# Designing a minibinder against the ATP synthase epsilon chain

How can a helical protein cover the nonpolar side chains of a β-sheet while accommodating the acidic and polar groups around them? A 63-residue minibinder faces that problem on the ATP synthase epsilon chain of Hydrogenovibrio crunogenus.

Target sequence: MAVSMQVDIVSAEGSLFSGKADMVFAQAADGEVGILPKHTQLLTQLKPGQVRVVSGDEEDSFFINSGVLEVQPSVVTILADTAIRAEDLDQAAAEEAKRRAEDAMEQAKSDTDIARAQIELAEAVAQIQTITKLRDRLHKTGLS

Starting binder: DRYFGMSKEEMFELLKRYYKRFYKRLKKDKKAMKEVKKIFKRMAKILGKDYEKEFEKFIKSIQ

In silico complex, binder last:
């Protein structure tokens, strides 16, 4: 009975997700956007962050390092440079990347080096947050 | 309502950058590139018919 939409998450390495959903949440450059079926056309940039695809009681979570969100009334498409399922993220690697980005920012000699380090830091922090949110969700449900 | 402050010109330049990345990685996979071109052209069409036409010219210029 619930209206649904088709969701596709595609990276240059192939399709990561294709399925029906009731809601999609993504991190646009100026804040989180929530998409429901029959939403009007939208095209916007995504910053590093979590994408959540919700269908009933089911939720799939992904990390997107950068991308574009396309919304049509019955289809949502996410084009990502890289996309990884949240459960496939490596927390130790993300924490190490965060340390490296922090060190690079501390050692930076130019505005270009600072900007590069800030991008790397934002990506690492977003990965850690995506992992943390997944763990919090699984802990609260206890049944998975 | 959320405010998404990106101009059409800024989005068009972003789409061109993403297309180059996809092309670099997928140029030898003709089936995947066919689907990727459809997606990018559809996105450019949201910006307008002038942007869609310019994106088609852009695709040809790098192939």
């Amino acid at each position: 009975m619930a209206v649904s939409m088709q969701v596709d998450i595609v990276s240059a390495e192939g399709s990561l997700f294709s399925g029906k959903a009731d809601m999609v949440f993504a991190q646009a450059a100026d804040g989180e956007v929530g998409i429901l079926p029959k939403h009007t056309q939208l095209l916007t940039q995504l910053k590093p962050g979590q994408v959540r695809v919700v269908s009933g009681d089911e939720e799939d979570s992904f990390f997107i390092n950068s991308g574009v969100l396309e919304v049509q009334p019955s289809v949502v498409t996410i084009l990502a440079d890289t996309a990884i399922r949240a459960e496939d993220l490596d927390q130790a690697a993300a924490e190490e990347a965060k340390r490296r980005a922090e060190d690079a920012m501390e050692q930076a000699k130019s505005d270009t080096d600072i900007a590069r380090a800030q991008i790397e830091l934002a990506e690492a922090v977003a990965q850690i947050q995506t992992i943390t949110k997944l763990r919090d969700r699984l802990h609260k449900t206890g049944l998975s | 309502d959320r405010y998404f402050g990106m101009s059409k010109e800024e989005m068009f330049e972003l789409l061109k950058r993403y297309y180059k990345r996809f092309y670099k990685r997928l140029k030898k996979d003709k089936k995947a590139m066919k689907e990727v071109k459809k997606i990018f052209k559809r996105m450019a069409k949201i910006l307008g018919k002038d942007y869609e036409k310019e994106f088609e010219k852009f695709i040809k210029s790098i192939q």

All structures and binding effects here come from computation, not measurement. Each candidate changes binder residues in the baseline, the best design so far, and is compared with it.

Candidate 1. Carrying F22Y+I39F, the binder is predicted to bind far less readily. In the baseline, F22 on helix 1 rests against target S11, A12 and L79, and I39 on helix 2 meets the same leucine. Enlarging both may crowd that spot, but the variant has no reliable bound structure to confirm it.

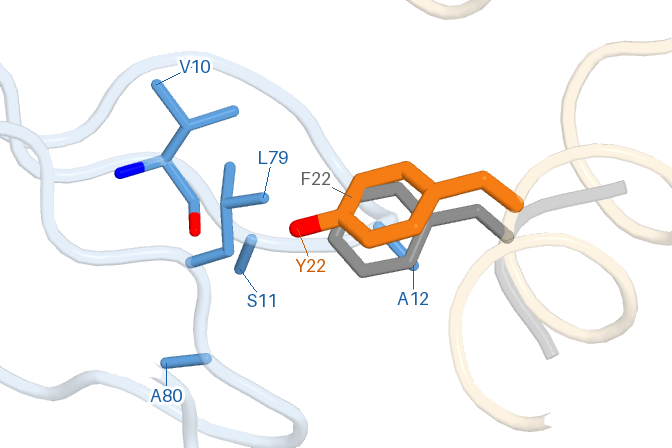
F22Y is shown with the old side chain gray, the new one orange, and target V10, S11, A12, L79 and A80 blue. Each close-up shows one of several predicted models, with close polar atoms joined by dashes; the text counts only contacts that most of the models share.

Candidate 2. With L14R+L47Q in place, predicted binding falls far below the baseline. Binder L14 covers target Q45 and V68, while binder L47 touches target L43. No dependable complex emerges, plausibly because charged and polar replacements are costly to bury against these largely nonpolar partners.

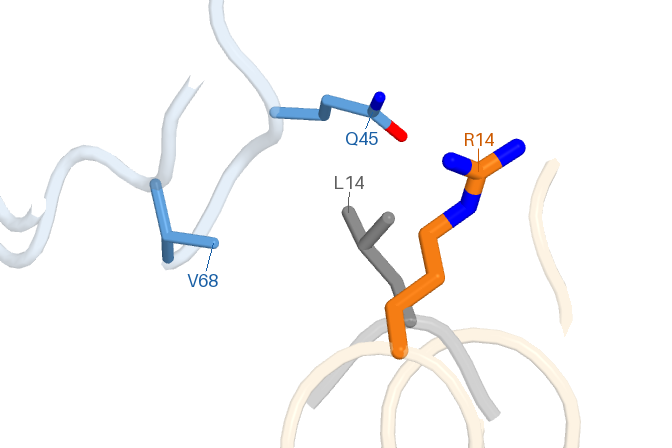
L14R is shown beside target Q45 and V68.

Candidate 3. The R21I+F22H+I46V variant is modelled as a far worse binder. The original R21 only grazes the target, whereas F22 covers target S11, A12 and L79, and I46 lies against target Q41 and E70. A more polar ring and a shorter branch could weaken that packing, though the new placement is uncertain.

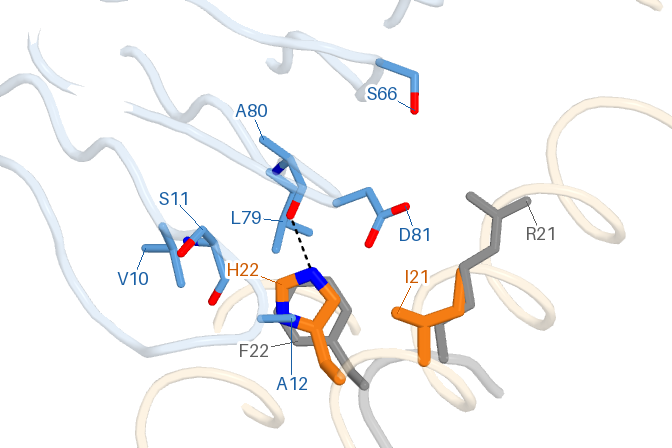
F22H and R21I appear with target S11, A12, S66, L79 and D81.

Candidate 4. Given L14Q+F22R+I46V, the binder is expected to engage far less readily. Polar groups replace the hydrocarbon that meets target V68 and L79, and the side chain beside target E70 shrinks. Lost hydrophobic burial is a likely cause, but no trustworthy structure shows it.

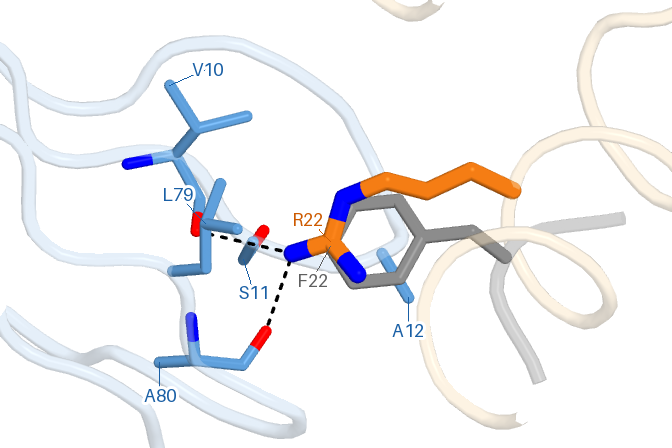
F22R appears with target S11, A12 and L79.

Candidate 5. With L14P+F22I+R25E, the binder greatly underperforms the baseline in prediction. Binder R25 originally forms a salt bridge and a backbone hydrogen bond with target D81, which glutamate could repel. Proline may also disrupt helix 1, and isoleucine reshapes the contact with target L79. The binder finds no clear position, and these effects cannot be separated.

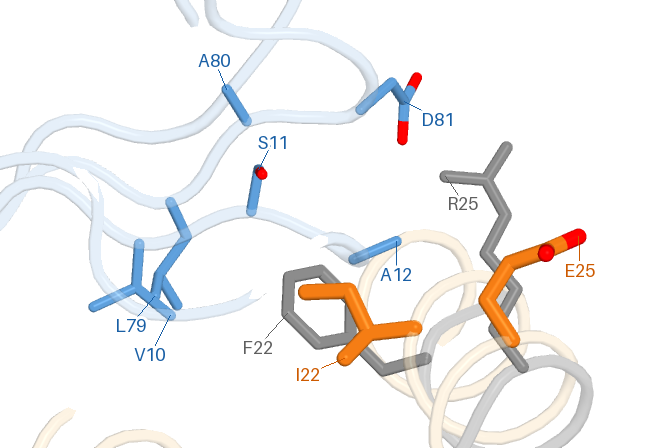
F22I and R25E are drawn with target A12, L79 and D81.

Candidate 6. The Y18L+F22L variant is computed to be a far worse binder. On helix 1, Y18 packs along target S66, G67 and V68, hydrogen bonding to the serine and the glycine backbone. Leucine cannot make those bonds, and losing both rings may leave this baseline too little grip. No convincing complex results.

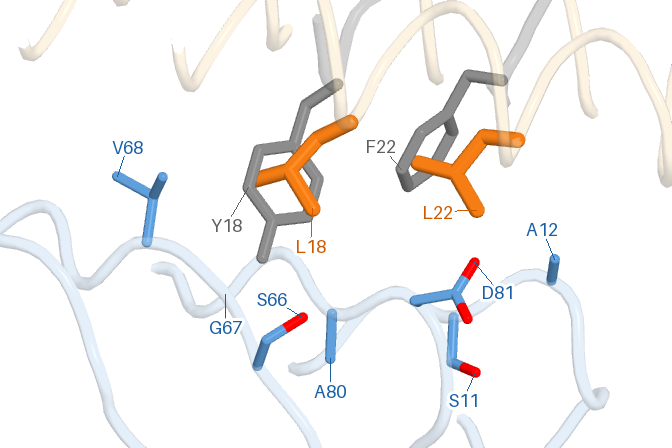
Y18L and F22L are shown with target A12, S66, G67 and V68.

Candidate 7. Bearing Y3H+F22L+M43F, the binder is predicted to associate far less readily. Binder Y3 has no lasting contact, but M43 on helix 2 sits among target L43, V68, E70 and L79. A rigid ring may fit there less well than flexible methionine. The bound arrangement is unresolved, however, and F22L could contribute.

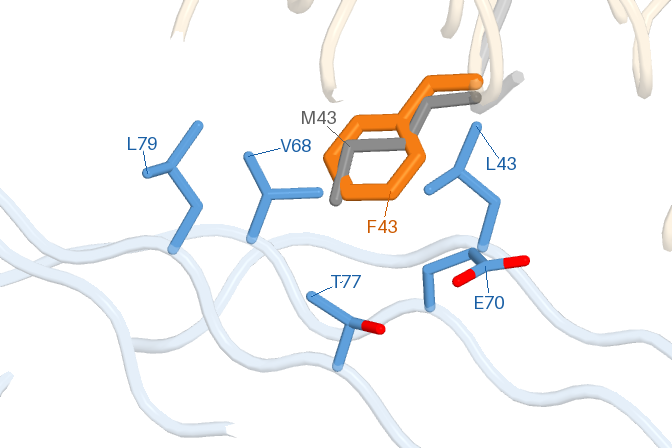
M43F is drawn among target L43, V68, E70, T77 and L79.

Candidate 8. With F4V+I39N in place, predicted binding trails the baseline. The binder's loop residue F4 covers target A28, D30, V33 and L42, whereas valine, probably too short, keeps no stable contact. Binder N39 still meets target L79, now with a polar side chain. Elsewhere, binder R25 loses its bonds to target D81, and M43 leaves target V68. The starting design remains the baseline.

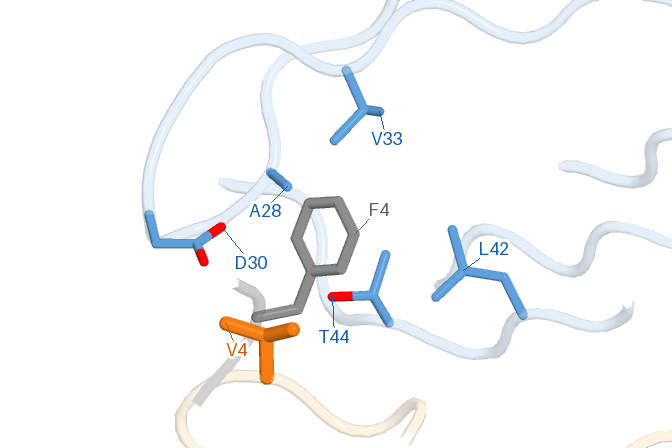
F4V appears with target A28, D30, V33, L42 and T44.

Candidate 9. The Y18A+R25W variant is a far worse binder by prediction. Alanine cannot reproduce tyrosine's packing and hydrogen bonds along target S66 to V68, and tryptophan has no charge to pair with target D81. Either loss could explain why no reliable complex appears.

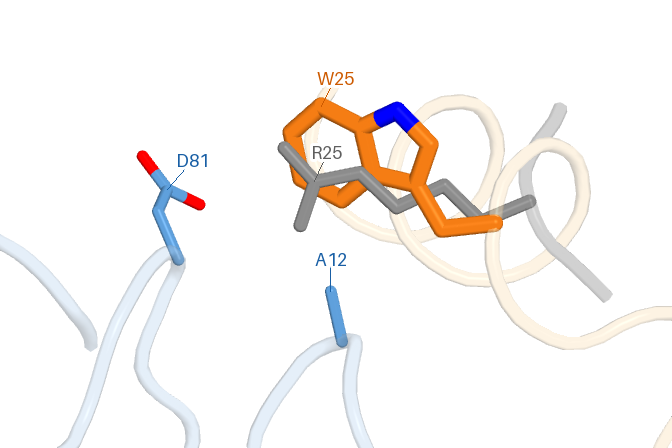
R25W is shown beside target A12 and D81.

Candidate 10. Carrying A32L+E35R, the binder is predicted to bind more readily. Neither helix 2 position previously holds a contact. Now L32 lies on target G14, where the lack of a side chain leaves the backbone accessible, and R35 forms a salt bridge with target D8. The wider interface probably explains the gain, though neither change can be credited alone. Both enter the baseline.

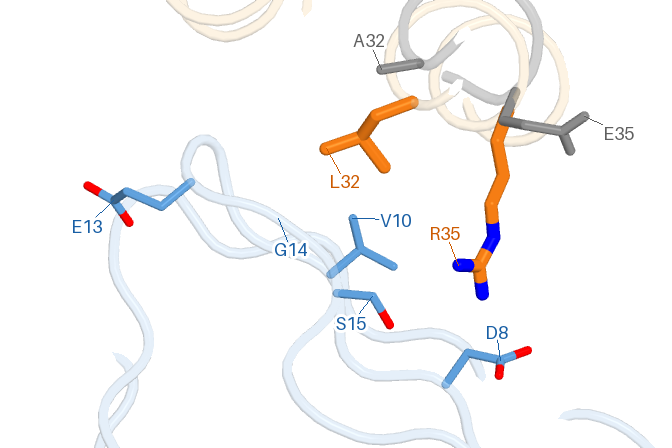
E35R and A32L are drawn with target D8, E13 and G14.

Candidate 11. With Y3H+Y18L+F22L in place, the binder outperforms the new baseline in prediction. Binder L18 trades tyrosine's hydrogen bonds for nonpolar packing on target V68 and L79. Binder L22 keeps target S11, A12 and L79 but loses A80, and H3 merely brushes target L43 and T44. Binder M11, M43 and I46 gain contacts with target V68, T77 and Q41, respectively, while R25 releases target D81. The same leucine pair fares badly in candidate 6, so its value appears to depend on A32L+E35R, Y3H or both. All three changes carry forward.

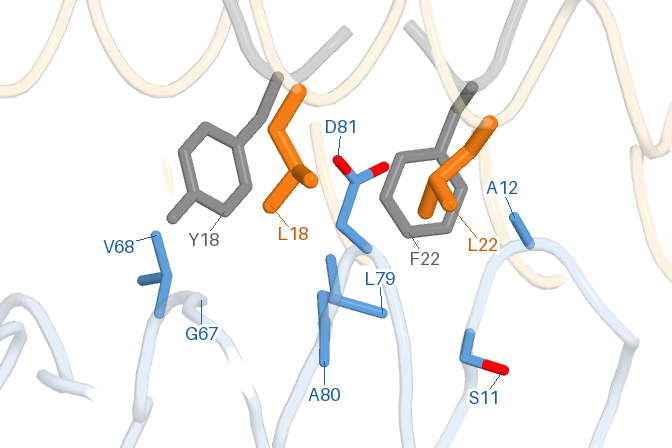
F22L and Y18L appear with target S11, A12, V68 and L79.

Candidate 12. The I46L+F55M variant is modelled as about as good a binder as the baseline. Leucine keeps isoleucine's contacts with target Q41 and E70, though not L43, suggesting some freedom of shape here. Position 55 on helix 3 makes no sustained contact either way. Neither change is kept.

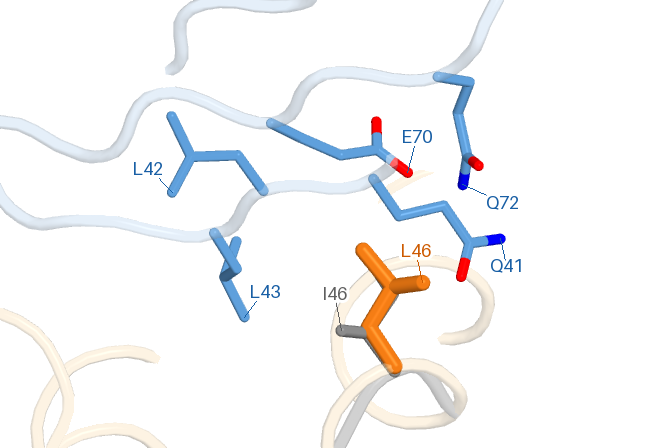
I46L is shown with target Q41, L43 and E70.

Candidate 13. Given G5S+R21K+F40L, the binder is expected to bind about as before. Binder position 5 stays disengaged, and L40 takes over phenylalanine's contact with target L79. Binder K21 loses arginine's salt bridge to target D81, but R25 regains its own. Binder V36 also reaches target L79, while F4 and M43 shed some packing. These shifts may cancel, and the baseline stands.

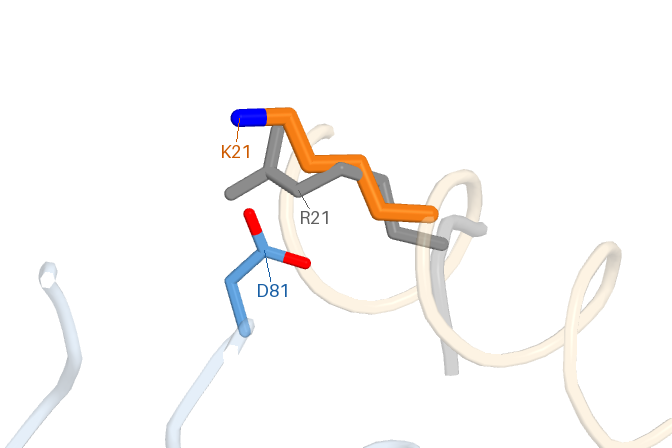
R21K is drawn beside target D81.

Candidate 14. With L18I+L32I+R42A, predicted binding drops far below the baseline. Binder R42 forms a salt bridge with target E70 and a hydrogen bond with target T77, both impossible for alanine's side chain. Isoleucine branches closer to the backbone than leucine and may also fit poorly on target V68, L79 and G14. Without a credible complex, the cause stays open.

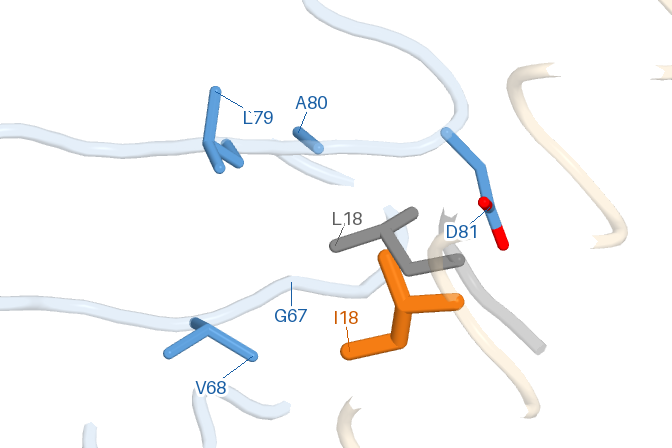
L18I appears with target G67, V68 and L79.

Candidate 15. The D1S+R21K+I46L variant is computed to bind about as well as the baseline. Binder position 1 stays out of the interface, K21 this time preserves the salt bridge to target D81, and L46 retains target Q41, L43 and E70. Conserving charge and nonpolar bulk seems sufficient here, but the changes are not adopted.

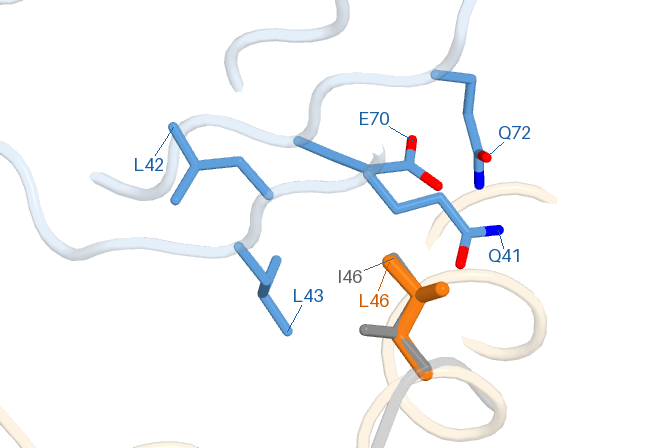
I46L is drawn alongside target Q41, L43, E70 and Q72.

Candidate 16. Bearing R21K+M43R+I46L, the binder is predicted to engage far less readily. Candidate 15 tolerates R21K and I46L, which points to M43R. The methionine nestles among target L43, V68, E70, T77 and L79, where burying a charge probably costs more than the nearby glutamate can repay. The variant has no dependable placement of its own.

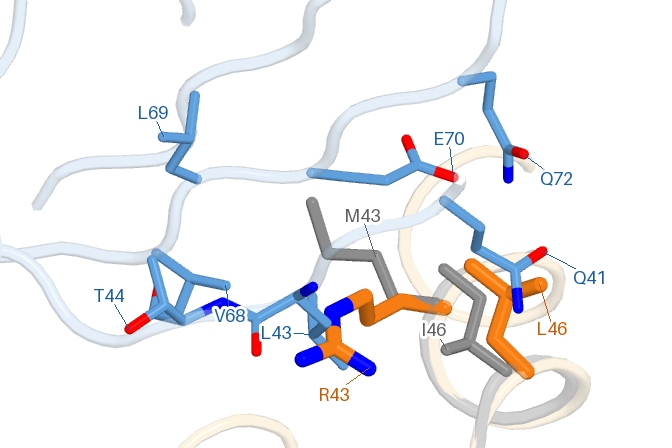
M43R and I46L are overlaid on the baseline's pose, with target Q41, L43, V68 and E70.

Candidate 17. With L22Y+L32F+R42Q in place, the binder falls far short of the baseline in prediction. Binder Y22 adds hydrogen bonds to the backbone of target V10 and A80, and F32 spreads from target G14 onto V10 and S15. However, binder Q42 keeps a hydrogen bond to target E70 in place of the salt bridge and loses target T77. Binder L15 and L18 also lose target V68 and L79, respectively. The larger rings may displace helix 1, or the missing charge may matter more.

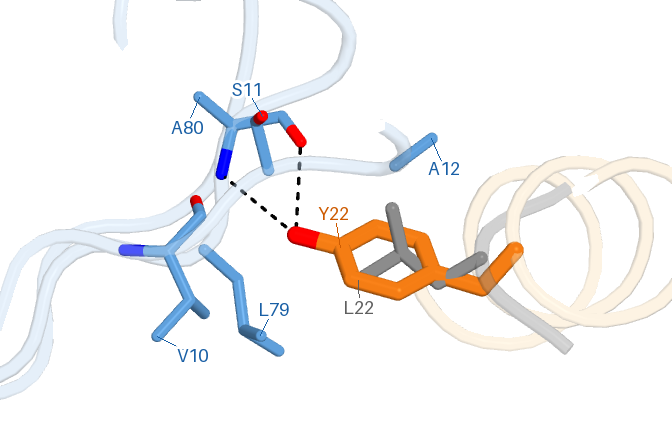
L22Y is shown with target V10, S11, A12, L79 and A80.

The best design is candidate 11, which carries Y3H+Y18L+F22L+A32L+E35R. It is predicted to bind far better than the start, and its interface is modelled with confidence.

Final binder: DRHFGMSKEEMFELLKRLYKRLYKRLKKDKKLMKRVKKIFKRMAKILGKDYEKEFEKFIKSIQ

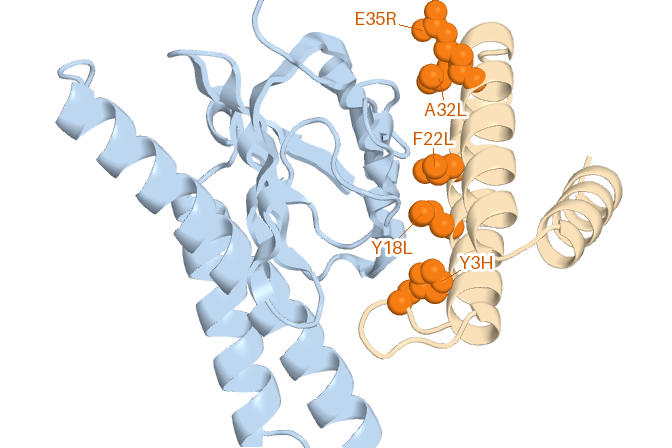
The final complex shows the target in pale blue and the binder in pale orange, with side chains that differ from the start as orange spheres.

The predictions favor a nonpolar core over target L43, V68 and L79, supplied by binder M11, L14, L15, L18, L22, I39, F40, M43 and L47. Flexible methionine suits position 43, while the leucines at 18 and 22 are favored only alongside the other retained changes. Around this core, the preferred binder has aromatic F4 near target V33, L32 on target G14, and either isoleucine or leucine at 46. Positive side chains meet the acidic rim: R42 pairs with target E70, arginine or lysine at 21 with target D81, and R25 with target E13. Binder R35 reaches target D8 when introduced, although that pairing is not among the final contacts.

The predictions disfavor charge in the core, most clearly at position 43. They also disfavor combinations that put proline in helix 1, shorten F4, remove the charge at 42, or place polar side chains at 14 or 22, even when new hydrogen bonds form.